# Reading a nanobody's interface with a type VI secretion protein

The target is a type VI secretion protein from Alcaligenaceae, or possibly one domain of it. The site lies almost entirely on helices and mixes aliphatic and aromatic side chains with charged ones.

Target sequence: MKQPVRISFVFLFAALAACTSAPSPQAADALQQVRDEYAASQFGAVARTVATSDALATAPTPMRVEALKLQAFSYCVIGYRQLCEDSFARILQLQPSFELAPNETGHPQWGPAFRSAKAAQVH

Starting nanobody sequence: DVQLVESGGGVVQPGGSLRLSCVASGYGLSRFVLGWYRQAPGKEREKVAHIFFGDDIDYADSAKGRFTISRDESKNTVYLQMNSLRPEDTAAYYCRAAELTALEGYWGQGTLVTVSS

A model of the two together, with the target as the first chain:
């Protein structure tokens, strides 16, 4: 039997396998540091840690999206609205279907910033 | 793209001083966390210093009290003043610009610092 079409499905399957890769210990530690800094309201530290972490830069997409979200929240809280919007725009480049959680969408600072980034999104 | 070009490396005696410069092109410095890293032979690259907007500075323990990071926006340049140099400071020194809103950064080619008697 001829199987020329199934080669394209193998290509798709390899992409799915990449999404299940275990993160490096360094990436897990860096994301935990970001979470801890955010919980401590150390918003400048959050932004710096995310911007300078090589381990997060090569982490699986879900981890990169979480780090960028906490960075965006931090920028908005400390009054850097354009950087907040830019961080959301980066998230939407990585994951176009990204949405804020229901308990996040109503925030007076990052709610509007996310909507602006979403509205500027190109398809 | 941002290009970073380091200069000011060389050979110096223990206790001496060097000033490293890193000139950026392509984009202005205000959109980055700027920093210096170093890599000694056989070792992993390590942070020396970062400078964040609002002049928030973070030094590695090994650099505190001896090294000073600074920037000049009008010249698109970041500096590392290194005083009281020791043989263990011998390394290739790299400038880095990390984007404030991304998980991406740019590296210079490196400049060699050798501290020997």
């Amino acid at each position: 039997m001829k199987q020329p079409v199934r080669i394209s499905f193998v290509f798709l399957f390899a992409a799915l396998a990449a999404c299940t890769s275990a993160p490096s210990p360094q990436a897990a530690d860096a994301l935990q540091q970001v979470r801890d800094e955010y919980a401590a309201s150390q918003f400048g530290a959050v932004a710096r840690t995310v911007a300078t972490s090589d381990a997060l830069a090569t982490a699986p997409t879900p981890m990169r999206v979480e780090a960028l979200k906490l960075q965006a929240f931090s920028y908005c809280v400390i009054g850097y609205r354009q950087l907040c919007e830019d961080s959301f725009a980066r998230i939407l480049q990585l994951q176009p279907s990204f949405e804020l959680a229901p308990n996040e969408t109503g925030h007076p600072q990052w709610g509007p910033a996310f909507r602006s980034a979403k509205a500027a999104q190109v398809h | 793209d941002v290009q970073l070009v380091e200069s000011g490396g060389g050979v110096v005696q223990p206790g001496g001083s060097l000033r490293l410069s890193c000139v950026a092109s392509g984009y202005g410095l205000s959109r980055f966390v700027l920093g210096w890293y170093r890599q000694a032979p056989g070792k992993e690259r390590e942070k020396v210093a970062h400078i964040f907007f609002g002049d928030d500075i973070d030094y590695a323990d090994s650099a505190k009290g001896r090294f000073t990071i600074s920037r000049d926006e009008s010249k698109n340049t970041v500096y590392l003043q290194m005083n009281s140099l020791r043989p263990e400071d011998t390394a290739a020194y790299y400038c880095r610009a990390a984007e404030l809103t991304a998980l991406e950064g740019y590296w210079g080619q490196g400049t060699l610092v050798t501290v020997s008697s």

All the structures and binding outcomes discussed here come from calculation, and none has been measured. Residues are numbered sequentially along each chain, without an antibody numbering scheme.

In the starting model, the binder's CDR1 and CDR2 loops meet target residues including Arg48, Thr52, Tyr75 and Tyr80. Its CDR3 loop reaches widely, touching target residues from Val50 to Arg90. Each trial makes one or two substitutions in the baseline, meaning the best binder design so far.

## CDR3 beside target Leu83 and Arg90

Q: What happens when Leu100Ser and Ala102Glu enter CDR3 together?

A: The variant is predicted to bind worse. Binder Leu100 rests against target Leu83 while its backbone hydrogen-bonds to target Gln71 and Tyr75, and binder Ala102 lies against target Arg90. The variant cannot be placed reliably, so its contacts are unknown. Losing leucine's nonpolar surface may be costly, but this trial cannot separate the substitutions, and neither is kept.

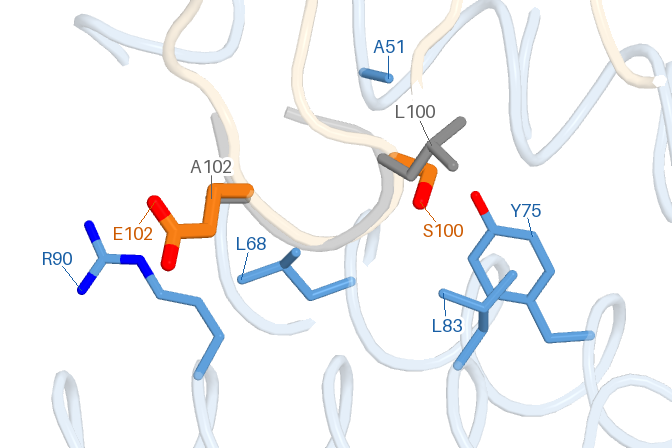
Leu100Ser and Ala102Glu, with old side chains in gray, new ones in orange, and target Ala51, Leu68, Tyr75, Leu83 and Arg90 in blue. The close-ups each come from a single predicted structure, whose polar contacts are dashed; some don't hold up in repeat predictions, and the text doesn't count them.

Q: How does Thr101His, between those positions, fare?

A: It is disfavored by the calculation and dropped. Binder Thr101 fits against target Leu83 and Asp86, whereas histidine yields no dependable model of the complex. Its ring may need more room than this spot offers.

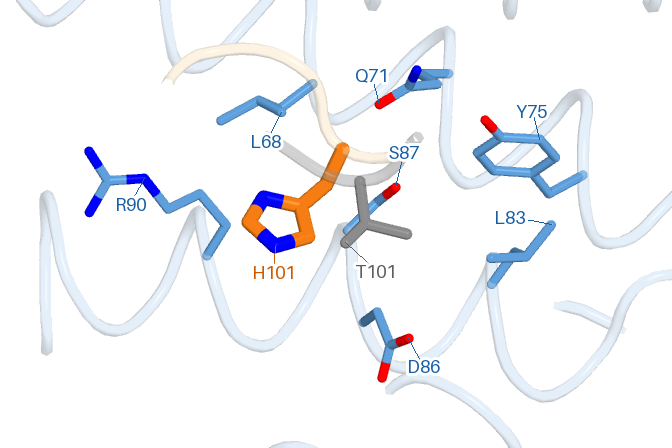
Thr101His among target residues including Leu83, Asp86, Ser87 and Arg90.

## CDR2 and the base of CDR3

Q: Suppose we pair Phe53Tyr in CDR2 with Arg96Pro in CDR3. What follows?

A: Predicted binding is worse, so the starting design stays. Binder Phe53 lies against target Tyr75, Tyr80 and Leu83. Binder Arg96 touches target Thr52, hydrogen-bonds to its backbone and forms a salt bridge with target Asp54. The variant's placement is uncertain. Proline cannot supply arginine's polar bonds, and tyrosine brings a hydroxyl to a largely nonpolar patch, so either could be responsible.

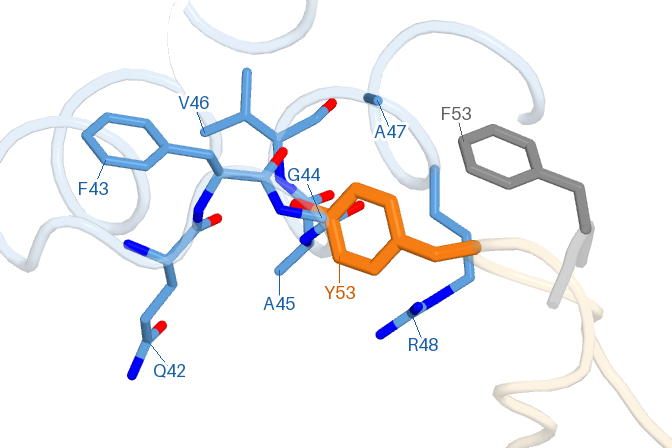
Phe53Tyr, with the variant laid onto the earlier design's pose and target Gln42 through Arg48 drawn.

Q: What about Asp58Leu, farther along CDR2?

A: This variant is predicted to bind worse and is set aside. Binder Asp58 only grazes target Arg48, and with leucine no trustworthy arrangement emerges. So light a contact explains little, though a negative charge near arginine may help even at a distance.

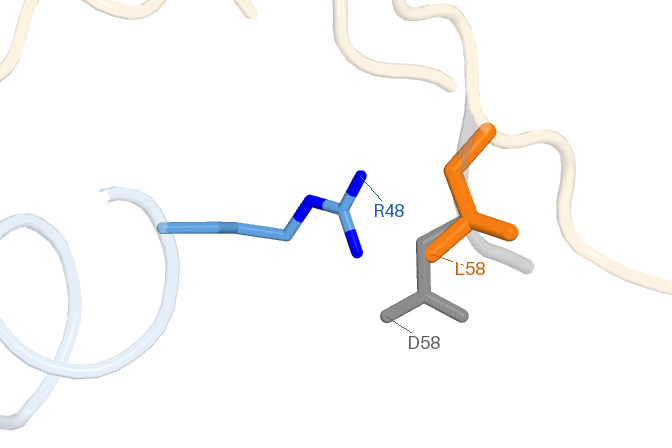
Asp58Leu beside target Arg48.

## CDR3 and CDR1 against the helices

Q: What does Thr101Leu do in CDR3?

A: The calculation disfavors it, and threonine stays. In place of the fit against target Leu83 and Asp86, there is no well-defined complex. Leucine and histidine differ in chemistry but are both larger than threonine, which suggests limited space or a role for threonine's hydroxyl or branched shape.

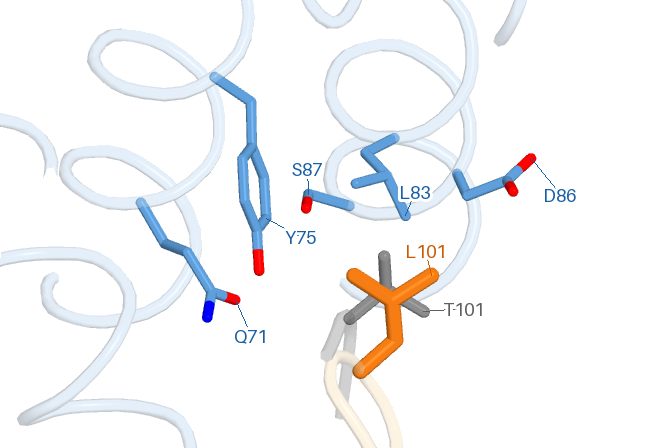
Thr101Leu with target Gln71, Tyr75, Leu83, Asp86 and Ser87.

Q: How does the design respond to Val33Ile in CDR1?

A: Predicted binding is about the same. Binder Val33 touches target Thr52, and isoleucine, one carbon larger, also reaches target Arg48. An added contact need not bring a net benefit, and the baseline keeps valine.

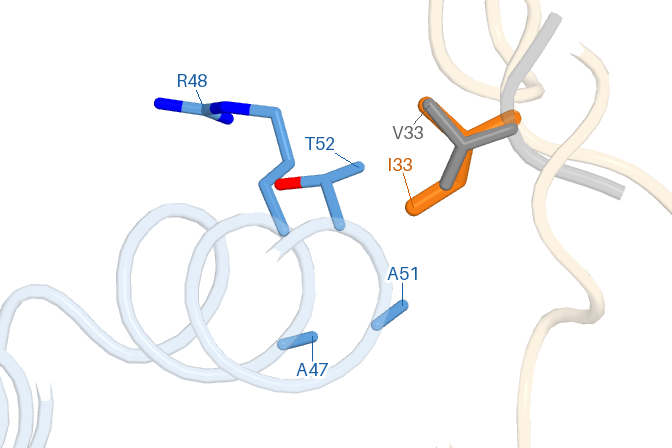
Val33Ile with target Ala47, Arg48, Ala51 and Thr52.

Q: What would you expect from Leu103Asn in CDR3?

A: It is predicted to bind worse and is discarded. Binder Leu103 nestles among target Val50, Leu56, Ala57, Arg64 and Leu68, a mostly hydrophobic pocket. The asparagine variant has no reliable placement. Its amide would probably give up bonds to water and find few replacements here.

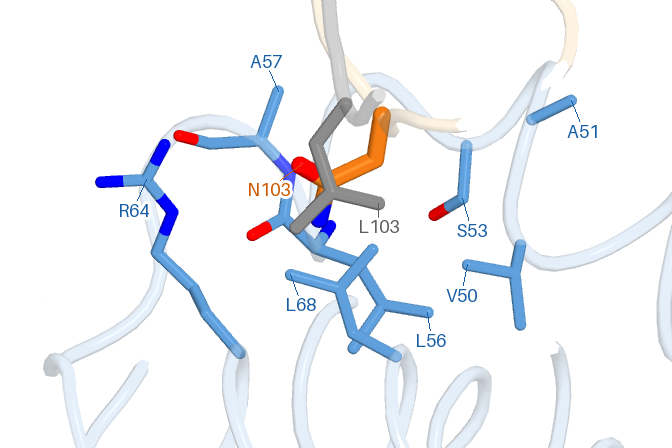
Leu103Asn among target residues including Val50, Leu56, Ala57, Arg64 and Leu68.

Q: And from Leu100Gln, in the same loop?

A: The calculation finds little difference, although the binder shifts on the target. Binder Gln100 keeps the backbone hydrogen bond to target Gln71 but loses leucine's contacts with target Tyr75 and Leu83. It instead meets target Leu68, Asp86 and Ser87 and bonds backbone to backbone with target Ala51.

Elsewhere, binder Val33 gains target Arg48 and Ala51, and binder His50 also gains that arginine. Binder Thr101 loses target Leu83 and Asp86, and binder Leu103 loses target Arg64. Gains and losses appear to cancel, and Leu100 stays.

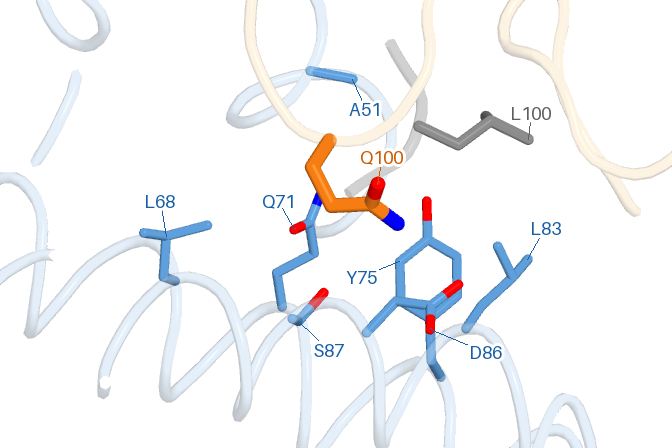
Leu100Gln with target residues including Ala51, Leu68, Gln71, Tyr75 and Leu83.

Q: Where does Leu103Phe in CDR3 take us?

A: The variant is predicted to bind far better and becomes the baseline. Phenylalanine touches the same target residues as leucine: Val50, Leu56, Ala57, Arg64 and Leu68. With the partners unchanged, the likely explanation is that the broad, rigid ring fills the pocket more completely and buries more nonpolar surface.

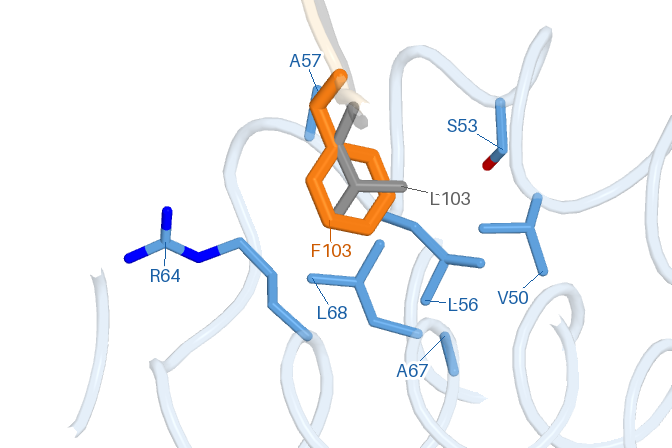
Leu103Phe among target residues including Val50, Leu56, Ala57, Arg64 and Leu68.

Q: With binder Phe103 in place, what comes of Leu100Met?

A: Predicted binding is essentially unchanged, so leucine remains. Methionine preserves the backbone hydrogen bonds to target Gln71 and Tyr75 and the contact with target Leu83, while binder Phe52 picks up target Tyr75. A flexible hydrophobic side chain of similar size seems to do the same job.

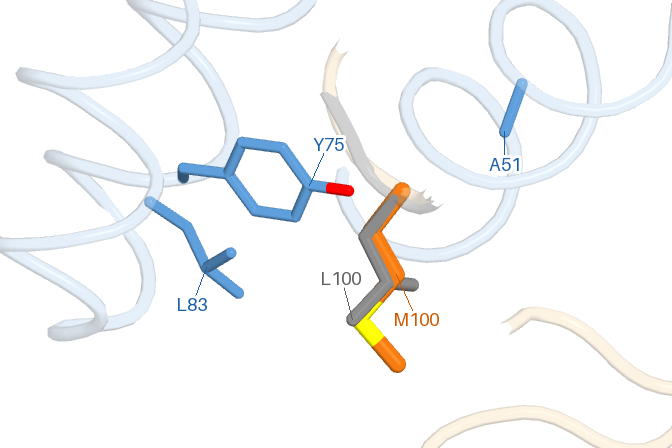
Leu100Met with target Ala51, Tyr75 and Leu83.

Q: What if CDR3 receives both Leu100Ser and Phe103Tyr?

A: The pair is strongly disfavored by the calculation and is dropped. The baseline holds binder Leu100 against target Leu83 and binder Phe103 in the pocket, while the variant cannot be positioned with confidence. Serine removes nonpolar surface, and tyrosine may push a hydroxyl into hydrophobic surroundings. Leu100Ser has now appeared in two disfavored pairs, but neither isolates its effect.

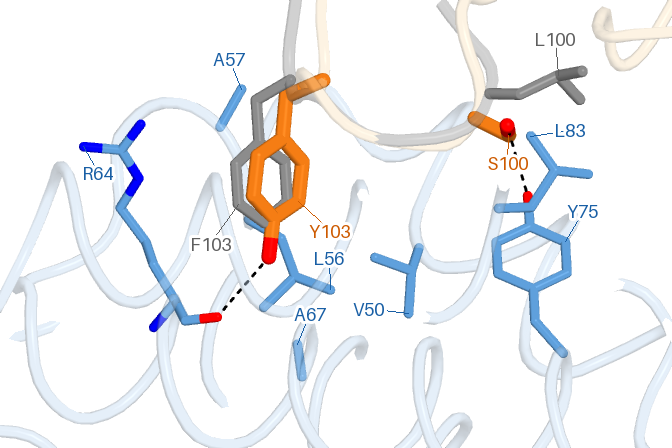
Phe103Tyr and Leu100Ser with target residues including Val50, Leu56, Arg64, Tyr75 and Leu83.

## CDR2 and the flanks of CDR3

Q: How does Phe52Ile in CDR2 compare with the baseline?

A: It is predicted to bind better and is carried forward. Both side chains lie against target Arg48, and the new contacts arise elsewhere: binder Val33 with target Arg48, binder Phe53 with target Ile78, and binder Ala98 with target Ala51. The smaller side chain may let its neighbors settle closer.

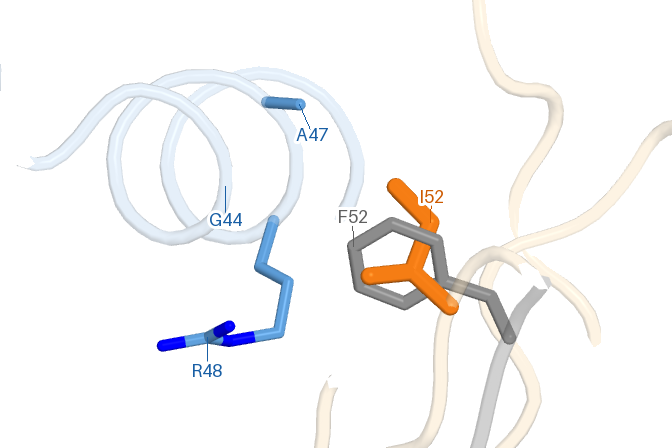
Phe52Ile with target Gly44, Ala47 and Arg48.

Q: What is the effect of Gly105Ser, near the end of CDR3?

A: The calculation favors it, and it joins the baseline. Neither residue makes lasting contact with the target, so contacts do not explain the gain. One possibility is that serine, being less flexible than glycine, steadies the loop.

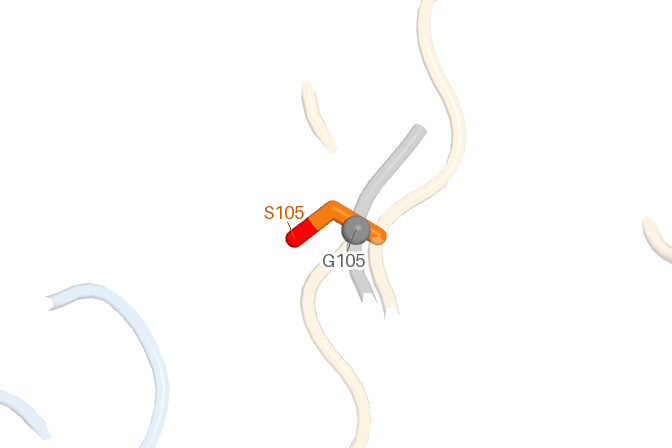
Gly105Ser, with no target residue close enough to be drawn.

Q: Back in CDR2, what does Phe53Met bring?

A: Worse predicted binding, so phenylalanine stays. Its ring lies against target Tyr75, Ile78 and Tyr80. Methionine keeps target Tyr80 and reaches target Leu83 but gives up the others. A slender chain probably matches this tyrosine-lined patch less well than a flat ring does.

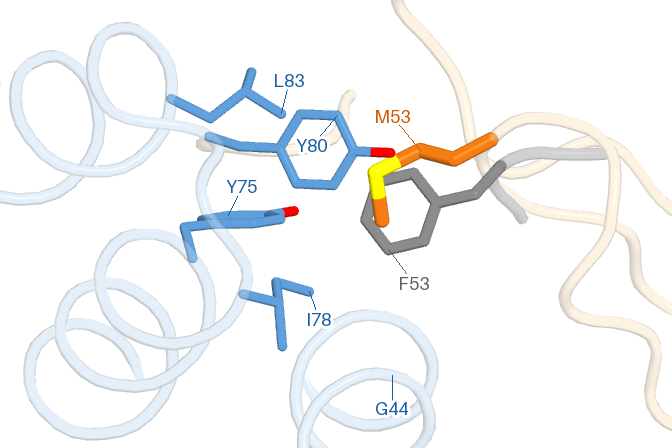
Phe53Met with target Gly44, Tyr75, Ile78, Tyr80 and Leu83.

Q: How does Arg96Tyr, at the base of CDR3, turn out?

A: The variant is predicted to bind far worse and is not kept. Binder Arg96 bonds to the backbone of target Thr52 and pairs with target Asp54, whereas tyrosine gives no convincing complex. Because this substitution comes alone, it points to arginine's reach and positive charge more directly than the proline trial does.

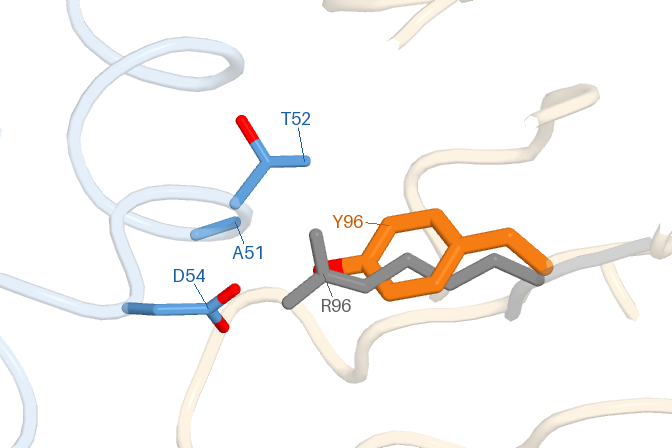
Arg96Tyr, with the variant laid onto the earlier design's pose beside target Ala51, Thr52 and Asp54.

## Target Arg90 and the tyrosine patch

Q: What happens when Glu99Ser accompanies Ala102Glu in CDR3?

A: The pair is favored by the calculation, and both enter the baseline. Binder Glu99, which pairs with target Arg90 in the starting design, by now only brushes target Ala51, as does serine. Binder Ala102 scarcely reaches target Arg90, but Glu102 lies against it and forms a salt bridge. Binder Arg31 also regains its starting salt bridge with target Asp86, binder Leu100 adds packing against target Tyr75, and binder Ile52 loses a contact with target Ala47.

In effect, the negative charge moves to where it can meet the arginine. That is a plausible reason, but Ala102Glu also belongs to an earlier disfavored pair, and neither substitution can take the credit alone.

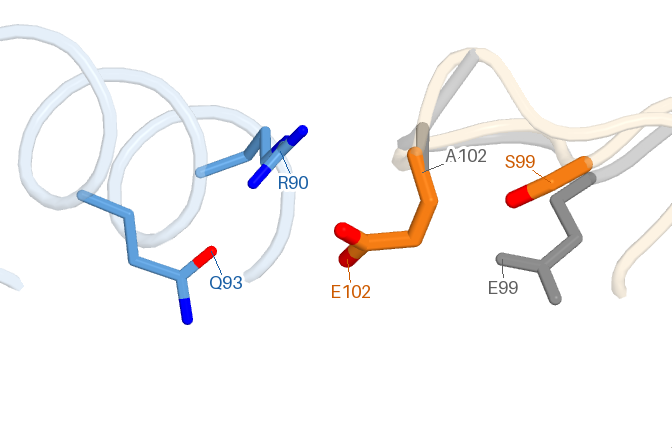
Ala102Glu and Glu99Ser with target Arg90 and Gln93.

Q: What do you expect of Phe53His in CDR2?

A: It is predicted to bind worse, leaving the baseline as it is. Of phenylalanine's target partners, Tyr75, Ile78 and Tyr80, histidine retains only Tyr80. Binder Thr101 trades target Leu83 for Ser87, and binder Ala98 loses target Ala51. Taken with methionine, this suggests that the patch prefers a ring that is both large and nonpolar.

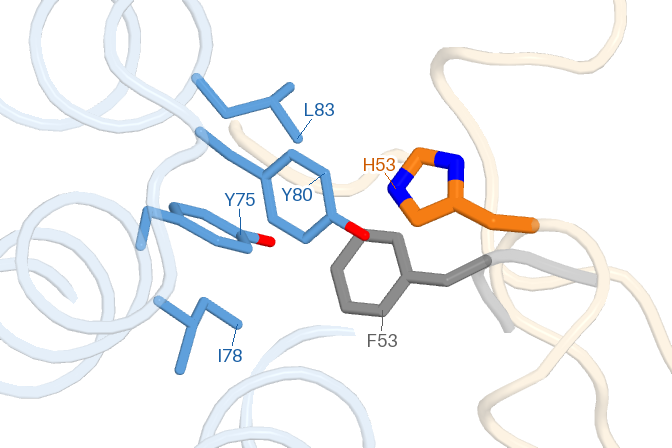
Phe53His with target Tyr75, Ile78, Tyr80 and Leu83.

## The whole interface

The best design carries Phe52Ile, Glu99Ser, Ala102Glu, Leu103Phe and Gly105Ser. It is predicted to bind far better than the starting nanobody, and its interface is modelled with confidence.

Final sequence: DVQLVESGGGVVQPGGSLRLSCVASGYGLSRFVLGWYRQAPGKEREKVAHIIFGDDIDYADSAKGRFTISRDESKNTVYLQMNSLRPEDTAAYYCRAASLTEFESYWGQGTLVTVSS

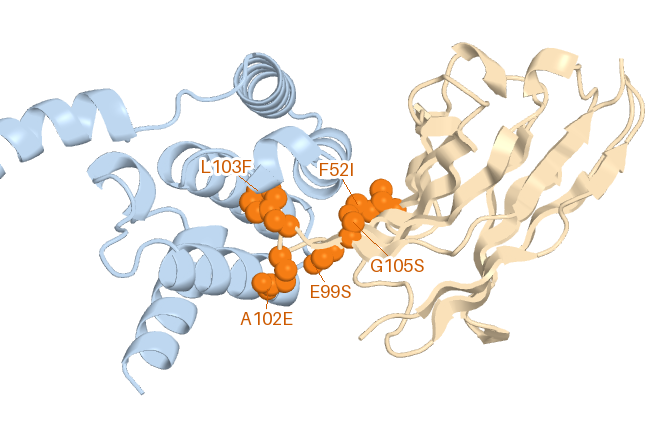
The final complex, with the target in pale blue, the binder in pale orange and the side chains that differ from the start as orange spheres.

The predictions favor phenylalanine at binder position 103, in the pocket around target Val50, Leu56 and Leu68, and at binder position 53, against target Tyr75, Ile78 and Tyr80. Around these rings they favor complementary charges, most clearly binder Arg96 facing target Asp54. Binder Glu102, facing target Arg90, is favored together with Ser99. The model also pairs binder Arg31 with target Asp86 and binder Asp56 with target Arg48, though no trial tests them.

Elsewhere on the binder, the calculation prefers isoleucine to phenylalanine at 52, serine to glycine at 105, and keeping aspartate at 58. Position 100 bonds to the target through its backbone and tolerates leucine, methionine or glutamine, while position 33 accepts valine or isoleucine.

The predictions argue against a small polar side chain at binder position 103, methionine or histidine at 53, extra bulk at 101, and giving up Arg96. Serine at 100 and tyrosine at 53 or 103 also call for caution, although they appear only in disfavored pairs and their individual effects remain unknown.